# Fitting a minibinder to a pentapeptide repeat protein

A lone phenylalanine, set between small residues and a pair of arginines, marks the site studied here on a pentapeptide repeat-containing protein from Alphaproteobacteria. The starting design, a helical minibinder of 94 residues, met this site with its second and third helices. Every structure and every effect on binding described here came from computation, not experiment.

Target sequence: MRQLVRERPKPRVNISGAFIRRSGLEGADLSHADLSEADAANSSFRGADFENTNLRGTKLQGADLRDARNLTEEQIRSAVIDERTRLPDHLAHLSPGNS

Starting binder: SEEERRRQVERAQRTLRSLIRQVEDFLEHDDPLPEQRRHLRKAISIARDLLREIEETGSVSASTLSRLQLVIRIHRGQRRQIRREVRERKRRQQ

Co-folded model of the target and the binder:
Amino acid sequence: MRQLVRERPKPRVNISGAFIRRSGLEGADLSHADLSEADAANSSFRGADFENTNLRGTKLQGADLRDARNLTEEQIRSAVIDERTRLPDHLAHLSPGNS
Amino acid sequence: SEEERRRQVERAQRTLRSLIRQVEDFLEHDDPLPEQRRHLRKAISIARDLLREIEETGSVSASTLSRLQLVIRIHRGQRRQIRREVRERKRRQQ
């Protein structure tokens, strides 16, 4: 099997599995980061940029995602949320407490 | 300017090296659990990758700067939470 050599696009930050409960990440540039399986419960991501961010299995219970940019329905469906998770308006229909 | 670029590179390198030392000191002196150690070491790995990128390019792009700022914020959060858990664990053992 021949491996293709490619120039990488801009570097991804790999913070998969990070332990960041109750962290302030307001306005953070998370674009193209890997947050899969991270524990970010009760953290603030208010205004953060989620362009192409991997949120698979990310614990977001109680997290504040209001005003998050480029956050998609598929990203939230792949993450773990609860009724305390604050979602941006366009994703409010995904909240367990706001259906 | 060329001088501003050099100063920015030097500041970023100093910041990243300081972050590595902070994580290493924390690992040695604050008694984190094995899983916590693994996550703390990811900050070192990220910082080393950013240092390599800066060395290879000779500059700090906006993307590089934002990732540097992110890893610092991530470590700050991890350190705070781990210190709290260590203090709680030791209190319960007394």
């Amino acid at each position: 099997m021949r491996q293709l050599v490619r120039e990488r696009p801009k570097p991804r930050v790999n913070i998969s599995g990070a332990f960041i409960r109750r962290s302030g990440l307001e306005g953070a540039d998370l674009s193209h980061a890997d947050l899969s399986e991270a524990d970010a419960a009760n953290s603030s991501f208010r205004g953060a940029d989620f362009e192409n961010t991997n949120l698979r299995g990310t614990k977001l219970q109680g997290a504040d995602l209001r005003d998050a940019r480029n956050l998609t329905e598929e990203q939230i469906r792949s993450a773990v949320i609860d009724e305390r998770t604050r979602l941006p308006d366009h994703l409010a229909h995904l909240s367990p407490g706001n259906s | 300017s060329e001088e501003e670029r050099r100063r920015q590179v030097e500041r970023a390198q100093r910041t990243l090296r300081s972050l590595i030392r902070q994580v290493e000191d924390f690992l040695e002196h604050d008694d984190p659990l094995p899983e916590q150690r693994r996550h703390l070491r990811k900050a070192i790995s990220i910082a080393r990758d950013l240092l390599r990128e800066i060395e290879e390019t000779g500059s700090v792009s906006a993307s590089t700067l934002s990732r540097l700022q992110l890893v610092i914020r991530i470590h700050r959060g991890q350190r705070r939470q781990i210190r709290r858990e260590v203090r709680e664990r030791k209190r319960r053992q007394q």

Each trial made one change to the best design so far, and only improvements were carried forward.

## Trial 1

For glutamine in place of Leu50, predicted binding was much lower, and no reliable bound structure emerged. This helix 2 leucine had no consistent contact with the target, so the contacts did not explain the loss. It may have supported the binder's own hydrophobic packing.

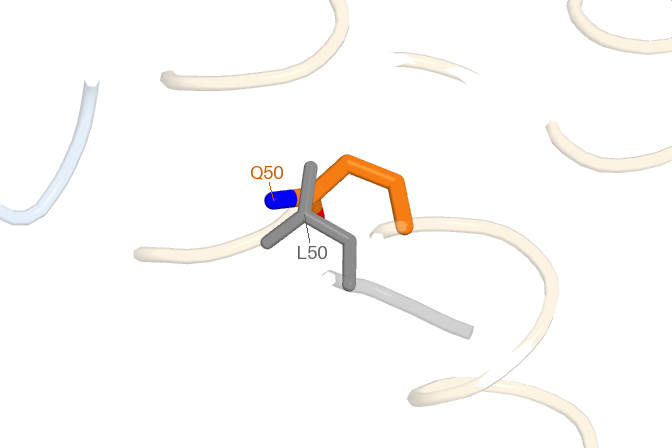
Glutamine (orange) in place of Leu50 (gray), with no target residue (blue in the close-ups) near enough to appear. The close-ups each come from a single predicted structure, whose polar contacts are dashed; the description keeps to bonds found in a majority of the models.

## Trial 2

Carrying alanine in place of Arg67, the binder formed a stronger predicted interaction, and this became the best design so far. The helix 3 arginine had rested against target Val13, whereas alanine only grazed Val13 and Arg12. Target Arg12 gained a salt bridge from binder Glu53 and a hydrogen bond from Thr64, although binder Arg80 lost its bond to the target's Arg22 backbone. Removing a long, positive side chain probably made room for the target's own arginine.

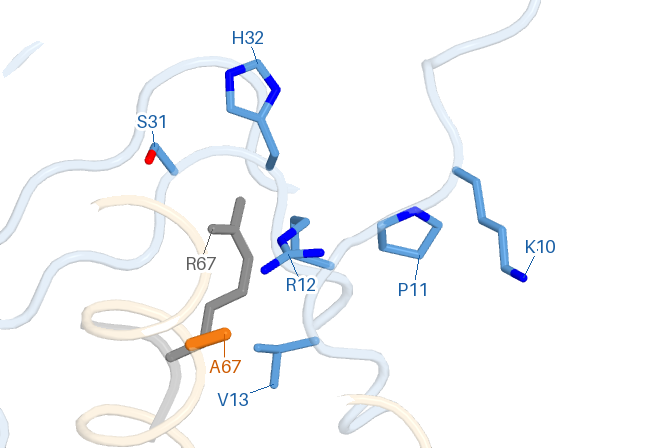
Alanine in place of Arg67, near target Pro11, Arg12 and Val13.

## Trial 3

Relative to the new Ala67 design, glutamine in place of Leu50 was predicted to bind far worse, again without a dependable bound structure. Leucine now brushed target Arg12, but so slight a contact seemed unlikely to account for the loss.

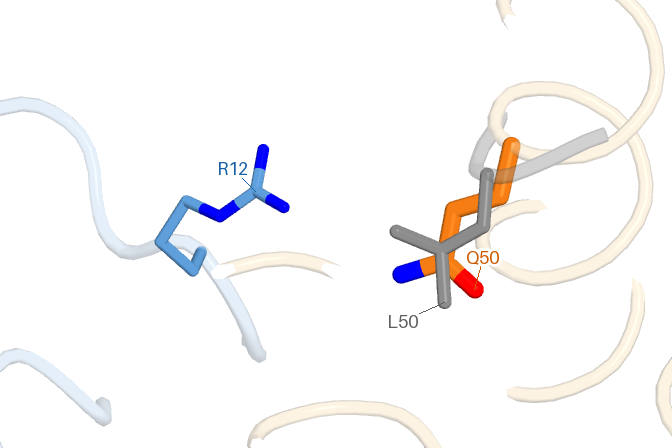
Glutamine in place of Leu50, overlaid on the earlier pose near target Arg12.

## Trial 4

With leucine in place of Gln81, the binder's modelled hold loosened sharply. Leucine preserved this helix 3 position's packing against target Phe19 and Arg21, but could not reproduce glutamine's hydrogen bonds to the Ile20 and Arg21 backbone. Binder Ser63 also lost its bond to target Arg12, and Gln78 its packing on Phe19. The exposed backbone apparently needed a polar partner.

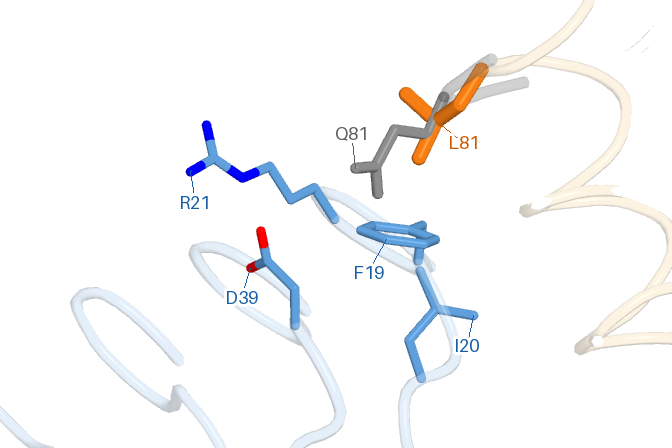
Leucine in place of Gln81, beside target Phe19, Ile20 and Arg21.

## Trial 5

Here tryptophan in place of Ile74 greatly lowered predicted binding and left no credible bound arrangement. From helix 3, isoleucine had nestled against target Ile15, Ile20 and Leu25. Tryptophan is also hydrophobic, but its broad, rigid rings were probably too large for that patch.

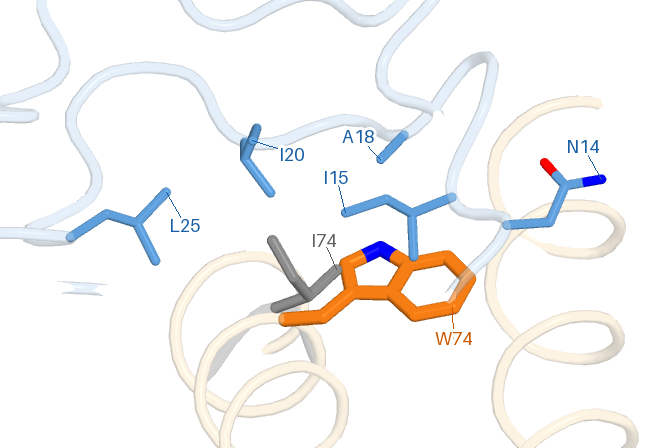
Tryptophan in place of Ile74, overlaid on the earlier pose near target Ile15, Ile20 and Leu25.

## Trial 6

Isoleucine in place of Gln36 sent predicted affinity steeply down. Either side chain at this helix 2 position lay against target Phe19. Binder Ala67 gained packing on target Arg12, but Gln78 lost its hydrogen bond to the Phe19 backbone. The branched side chain may have disturbed the neighbouring fit.

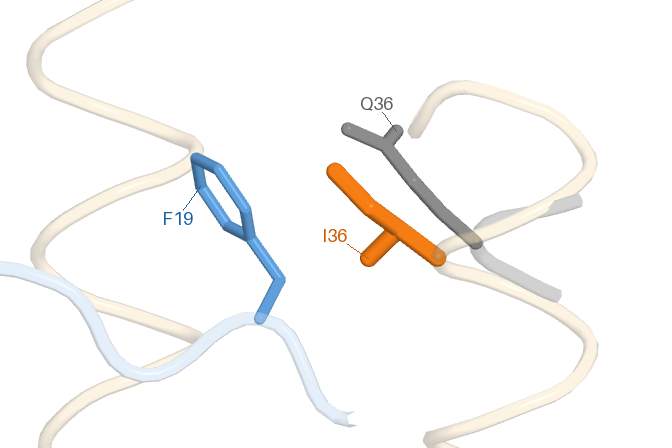
Isoleucine in place of Gln36, beside target Phe19.

## Trial 7

For glutamate in place of Gln78, computed binding was lower. Like glutamine, it reached from helix 3 to pack against target Ala18 and Phe19 and hydrogen-bond to the Phe19 backbone. Farther away, binder Glu53, Ser63 and Thr64 lost their links to target Arg12. Partly burying a charge may have been costly, but the local contacts did not explain those distant losses.

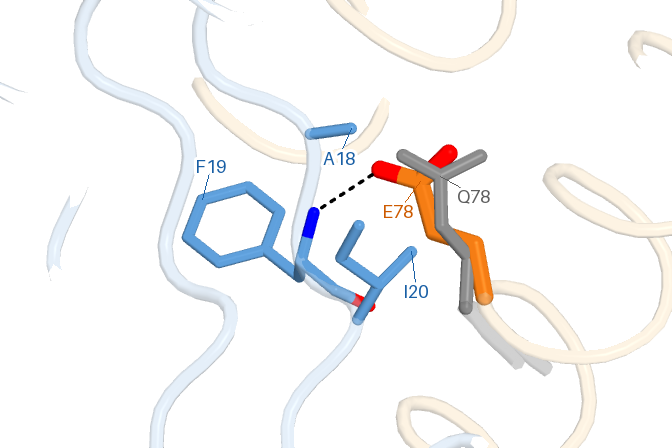
Glutamate in place of Gln78, beside target Ala18, Phe19 and Ile20.

## Trial 8

Carrying histidine in place of Lys42, the binder formed a much weaker predicted interaction. The helix 2 lysine had hydrogen-bonded to the backbone and side chain of target Ser16, while histidine kept only the backbone bond. Binder Ala67 gained packing on target Arg12, but His39 lost its packing on target Gly17, and Ile74 on target Leu25. Histidine probably lacked lysine's reach and flexibility.

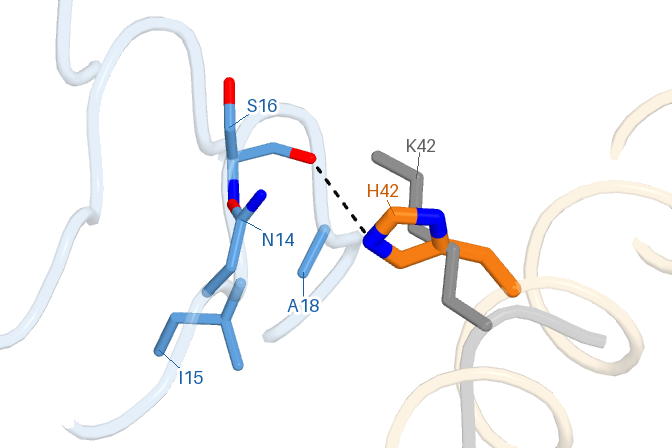
Histidine in place of Lys42, with the old binder overlaid on the new pose near target Asn14, Ile15 and Ser16.

## Trial 9

Relative to the best design so far, aspartate in place of Ser63 was predicted to bind about equally well, so serine stayed. This helix 3 serine had hydrogen-bonded to target Arg12, which aspartate scarcely reached. Attraction between opposite charges may have offset the missing bond.

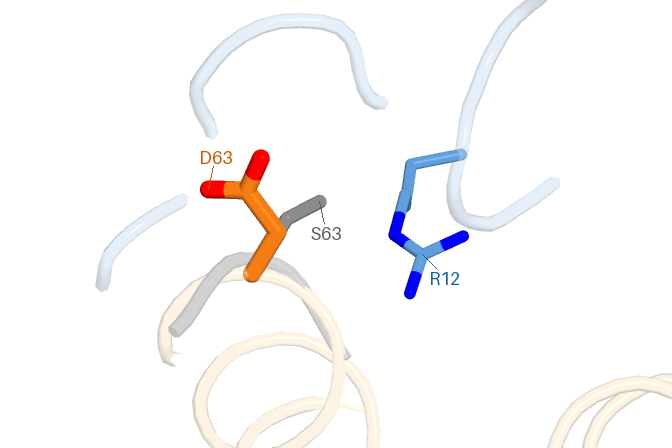
Aspartate in place of Ser63, near target Arg12.

## Trial 10

With asparagine in place of Ser63, the modelled hold loosened. Asparagine likewise gave up the hydrogen bond and made only glancing contact with target Arg12. Since it resembles aspartate in size but is neutral, the result supported the idea that charge had compensated in the previous trial.

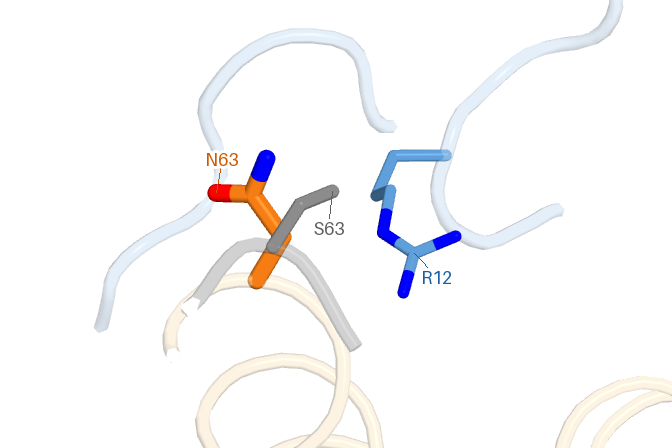
Asparagine in place of Ser63, near target Arg12.

## Trial 11

Here isoleucine in place of Lys42 markedly lowered predicted binding. It packed against target Ile15 but made no hydrogen bond to Ser16. Binder His39 gained a bond to the target's Phe19 backbone, while Gln78 lost its bond and packing there. Together with histidine, this suggested that the position needed a long hydrogen-bond donor.

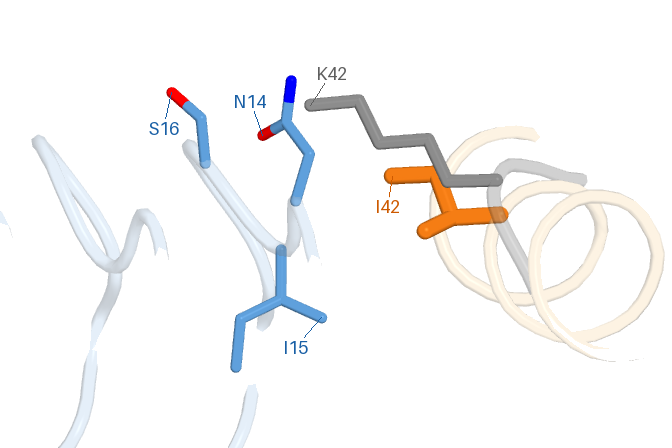
Isoleucine in place of Lys42, beside target Asn14, Ile15 and Ser16.

## Trial 12

Aspartate in place of Arg73 brought a large fall in predicted affinity. The helix 3 arginine had lain along target Leu25 and hydrogen-bonded to the backbone of Gly24 and Glu26. Aspartate retained only a faint contact with Leu25. It was probably too short, could not donate to backbone carbonyls, and may have been repelled by Glu26.

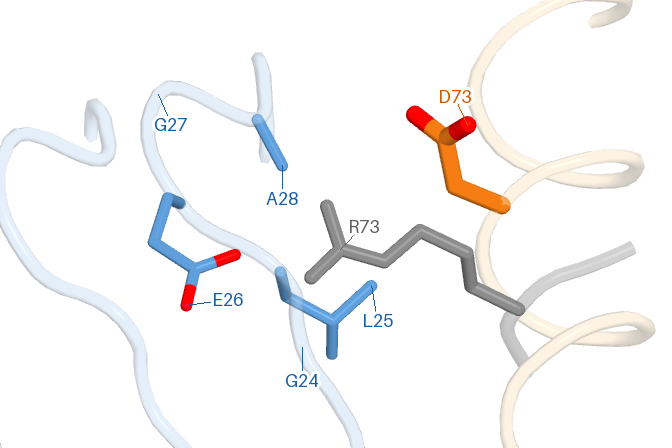
Aspartate in place of Arg73, near target Gly24, Leu25 and Glu26.

## Trial 13

For arginine in place of Gln81, predicted binding was far lower. Glutamine's backbone bonds and packing gave way to a marginal contact with target Phe19. Binder Lys42 also lost a bond to target Ser16, Thr64 its bond to Arg12, and Ile74 its packing on Leu25. Although polar, arginine was probably too long and too positive to sit beside target Arg21.

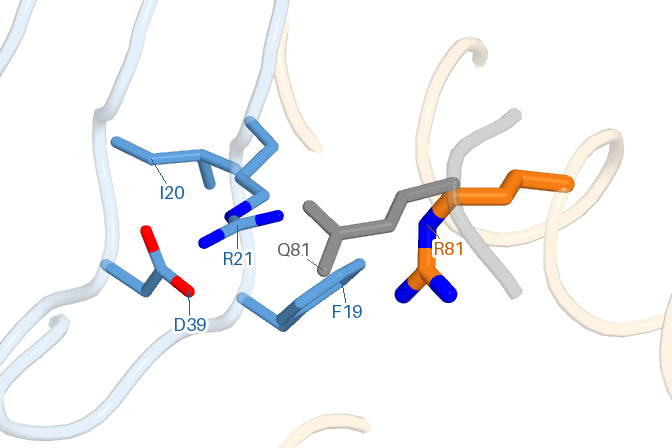
Arginine in place of Gln81, near target Phe19, Ile20 and Arg21.

## Trial 14

Carrying arginine in place of Leu70, the binder formed a far weaker predicted interaction, with no trustworthy bound structure. This helix 3 leucine had covered target Val13 and Leu30. A charged group would be expected to fare poorly against such a nonpolar surface.

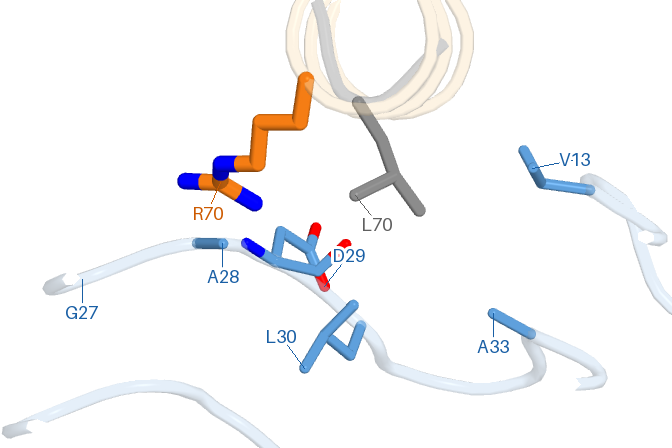
Arginine in place of Leu70, overlaid on the earlier pose near target Val13, Asp29 and Leu30.

## Trial 15

Relative to the best design so far, asparagine in place of Gln81 was predicted to bind better, and it was carried forward. Asparagine kept the hydrogen bond to the target's Arg21 backbone and the packing on Phe19 and Arg21, while trading the Ile20 bond for packing. Binder Glu85 also came to rest against Phe19. The shorter amide probably allowed a closer fit while supplying the polarity that leucine lacked.

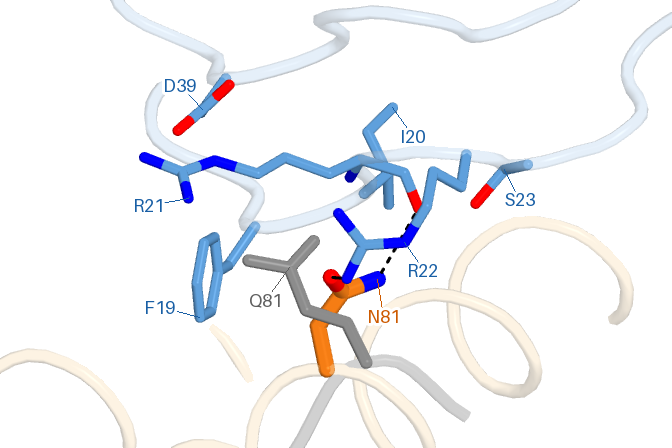
Asparagine in place of Gln81, beside target Phe19, Ile20 and Arg21.

## Trial 16

With glutamine in place of Leu50, now in the Asn81 design, the modelled hold loosened, though less severely than before. Leucine's light touch on target Arg12 disappeared. Binder Ser66 gained a hydrogen bond to Arg12, but Glu53 lost its salt bridge and Ser63 its bond. Leucine may have helped to position those residues.

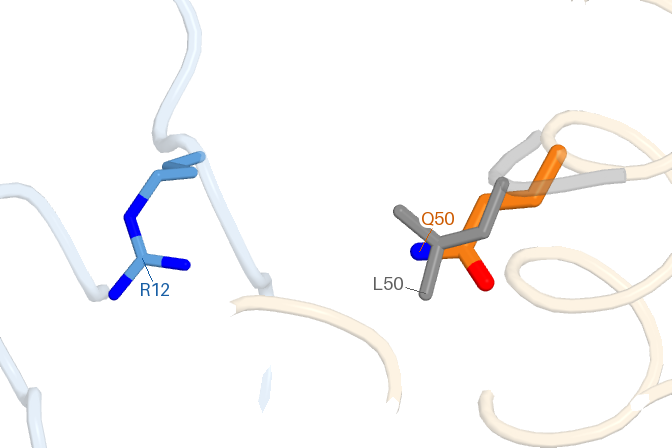
Glutamine in place of Leu50, near target Arg12.

## Trial 17

Here glutamate in place of Pro34 kept predicted binding about steady and was not retained. Neither residue at this helix 2 position made lasting contact with the target, which probably explained the tolerance.

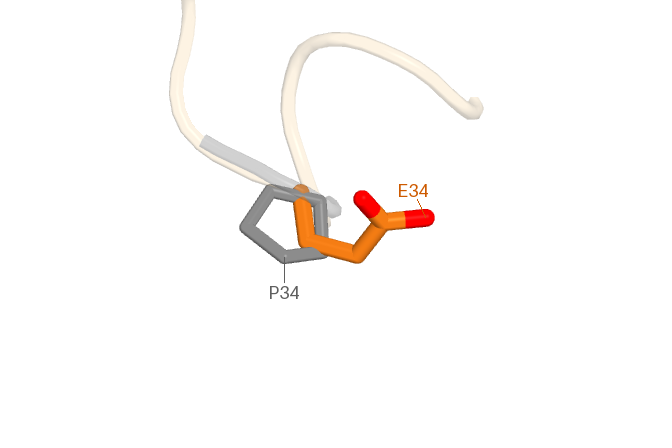
Glutamate in place of Pro34, with no target residue near enough to appear.

## Trial 18

Glutamate in place of Arg80 left predicted affinity essentially level, so arginine stayed. The helix 3 arginine had hydrogen-bonded to the backbone of target Arg21 and Arg22, whereas glutamate made no persistent contact. Either those bonds contributed little, or a more suitable charge near the target's arginines balanced their loss.

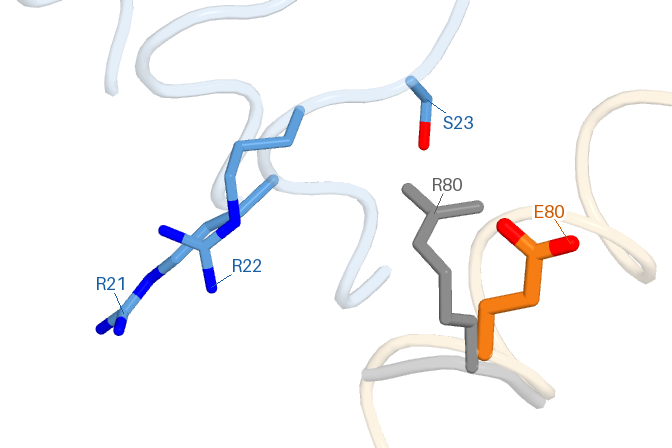
Glutamate in place of Arg80, near target Arg21, Arg22 and Ser23.

## What the predictions favor

The best design overall carried alanine in place of Arg67 and asparagine in place of Gln81. It had a confidently modelled interface and was predicted to bind far better than the starting design.

Final binder: SEEERRRQVERAQRTLRSLIRQVEDFLEHDDPLPEQRRHLRKAISIARDLLREIEETGSVSASTLSALQLVIRIHRGQRRNIRREVRERKRRQQ

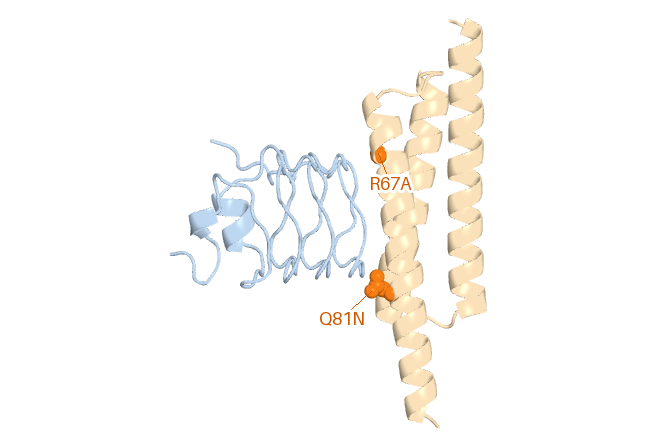
The final complex, with the target pale blue, the binder pale orange, and the changed side chains, Ala67 and Asn81, as orange spheres.

The predictions favored medium-sized aliphatic residues at the binder's centre: Leu70 against target Val13 and Leu30, and Ile74 against target Ile15, Ile20 and Leu25. Around them, they favored long, positive hydrogen-bond donors, with Lys42 reaching target Ser16 and Arg73 reaching the target's Gly24 and Glu26 backbone. Near target Phe19, neutral amides did best: glutamine at binder positions 36 and 78, and the shorter asparagine at 81. A small residue at 67 appeared to leave target Arg12 free to meet binder Glu53, Ser63 and Thr64.

Glutamate was tolerated at binder positions 34 and 80, as was aspartate, but not asparagine, at 63. The predictions argued against bulk or charge in the hydrophobic centre, against hydrophobic replacements for side chains bonded to the target's backbone, and against making Leu50 polar, even though it hardly met the target.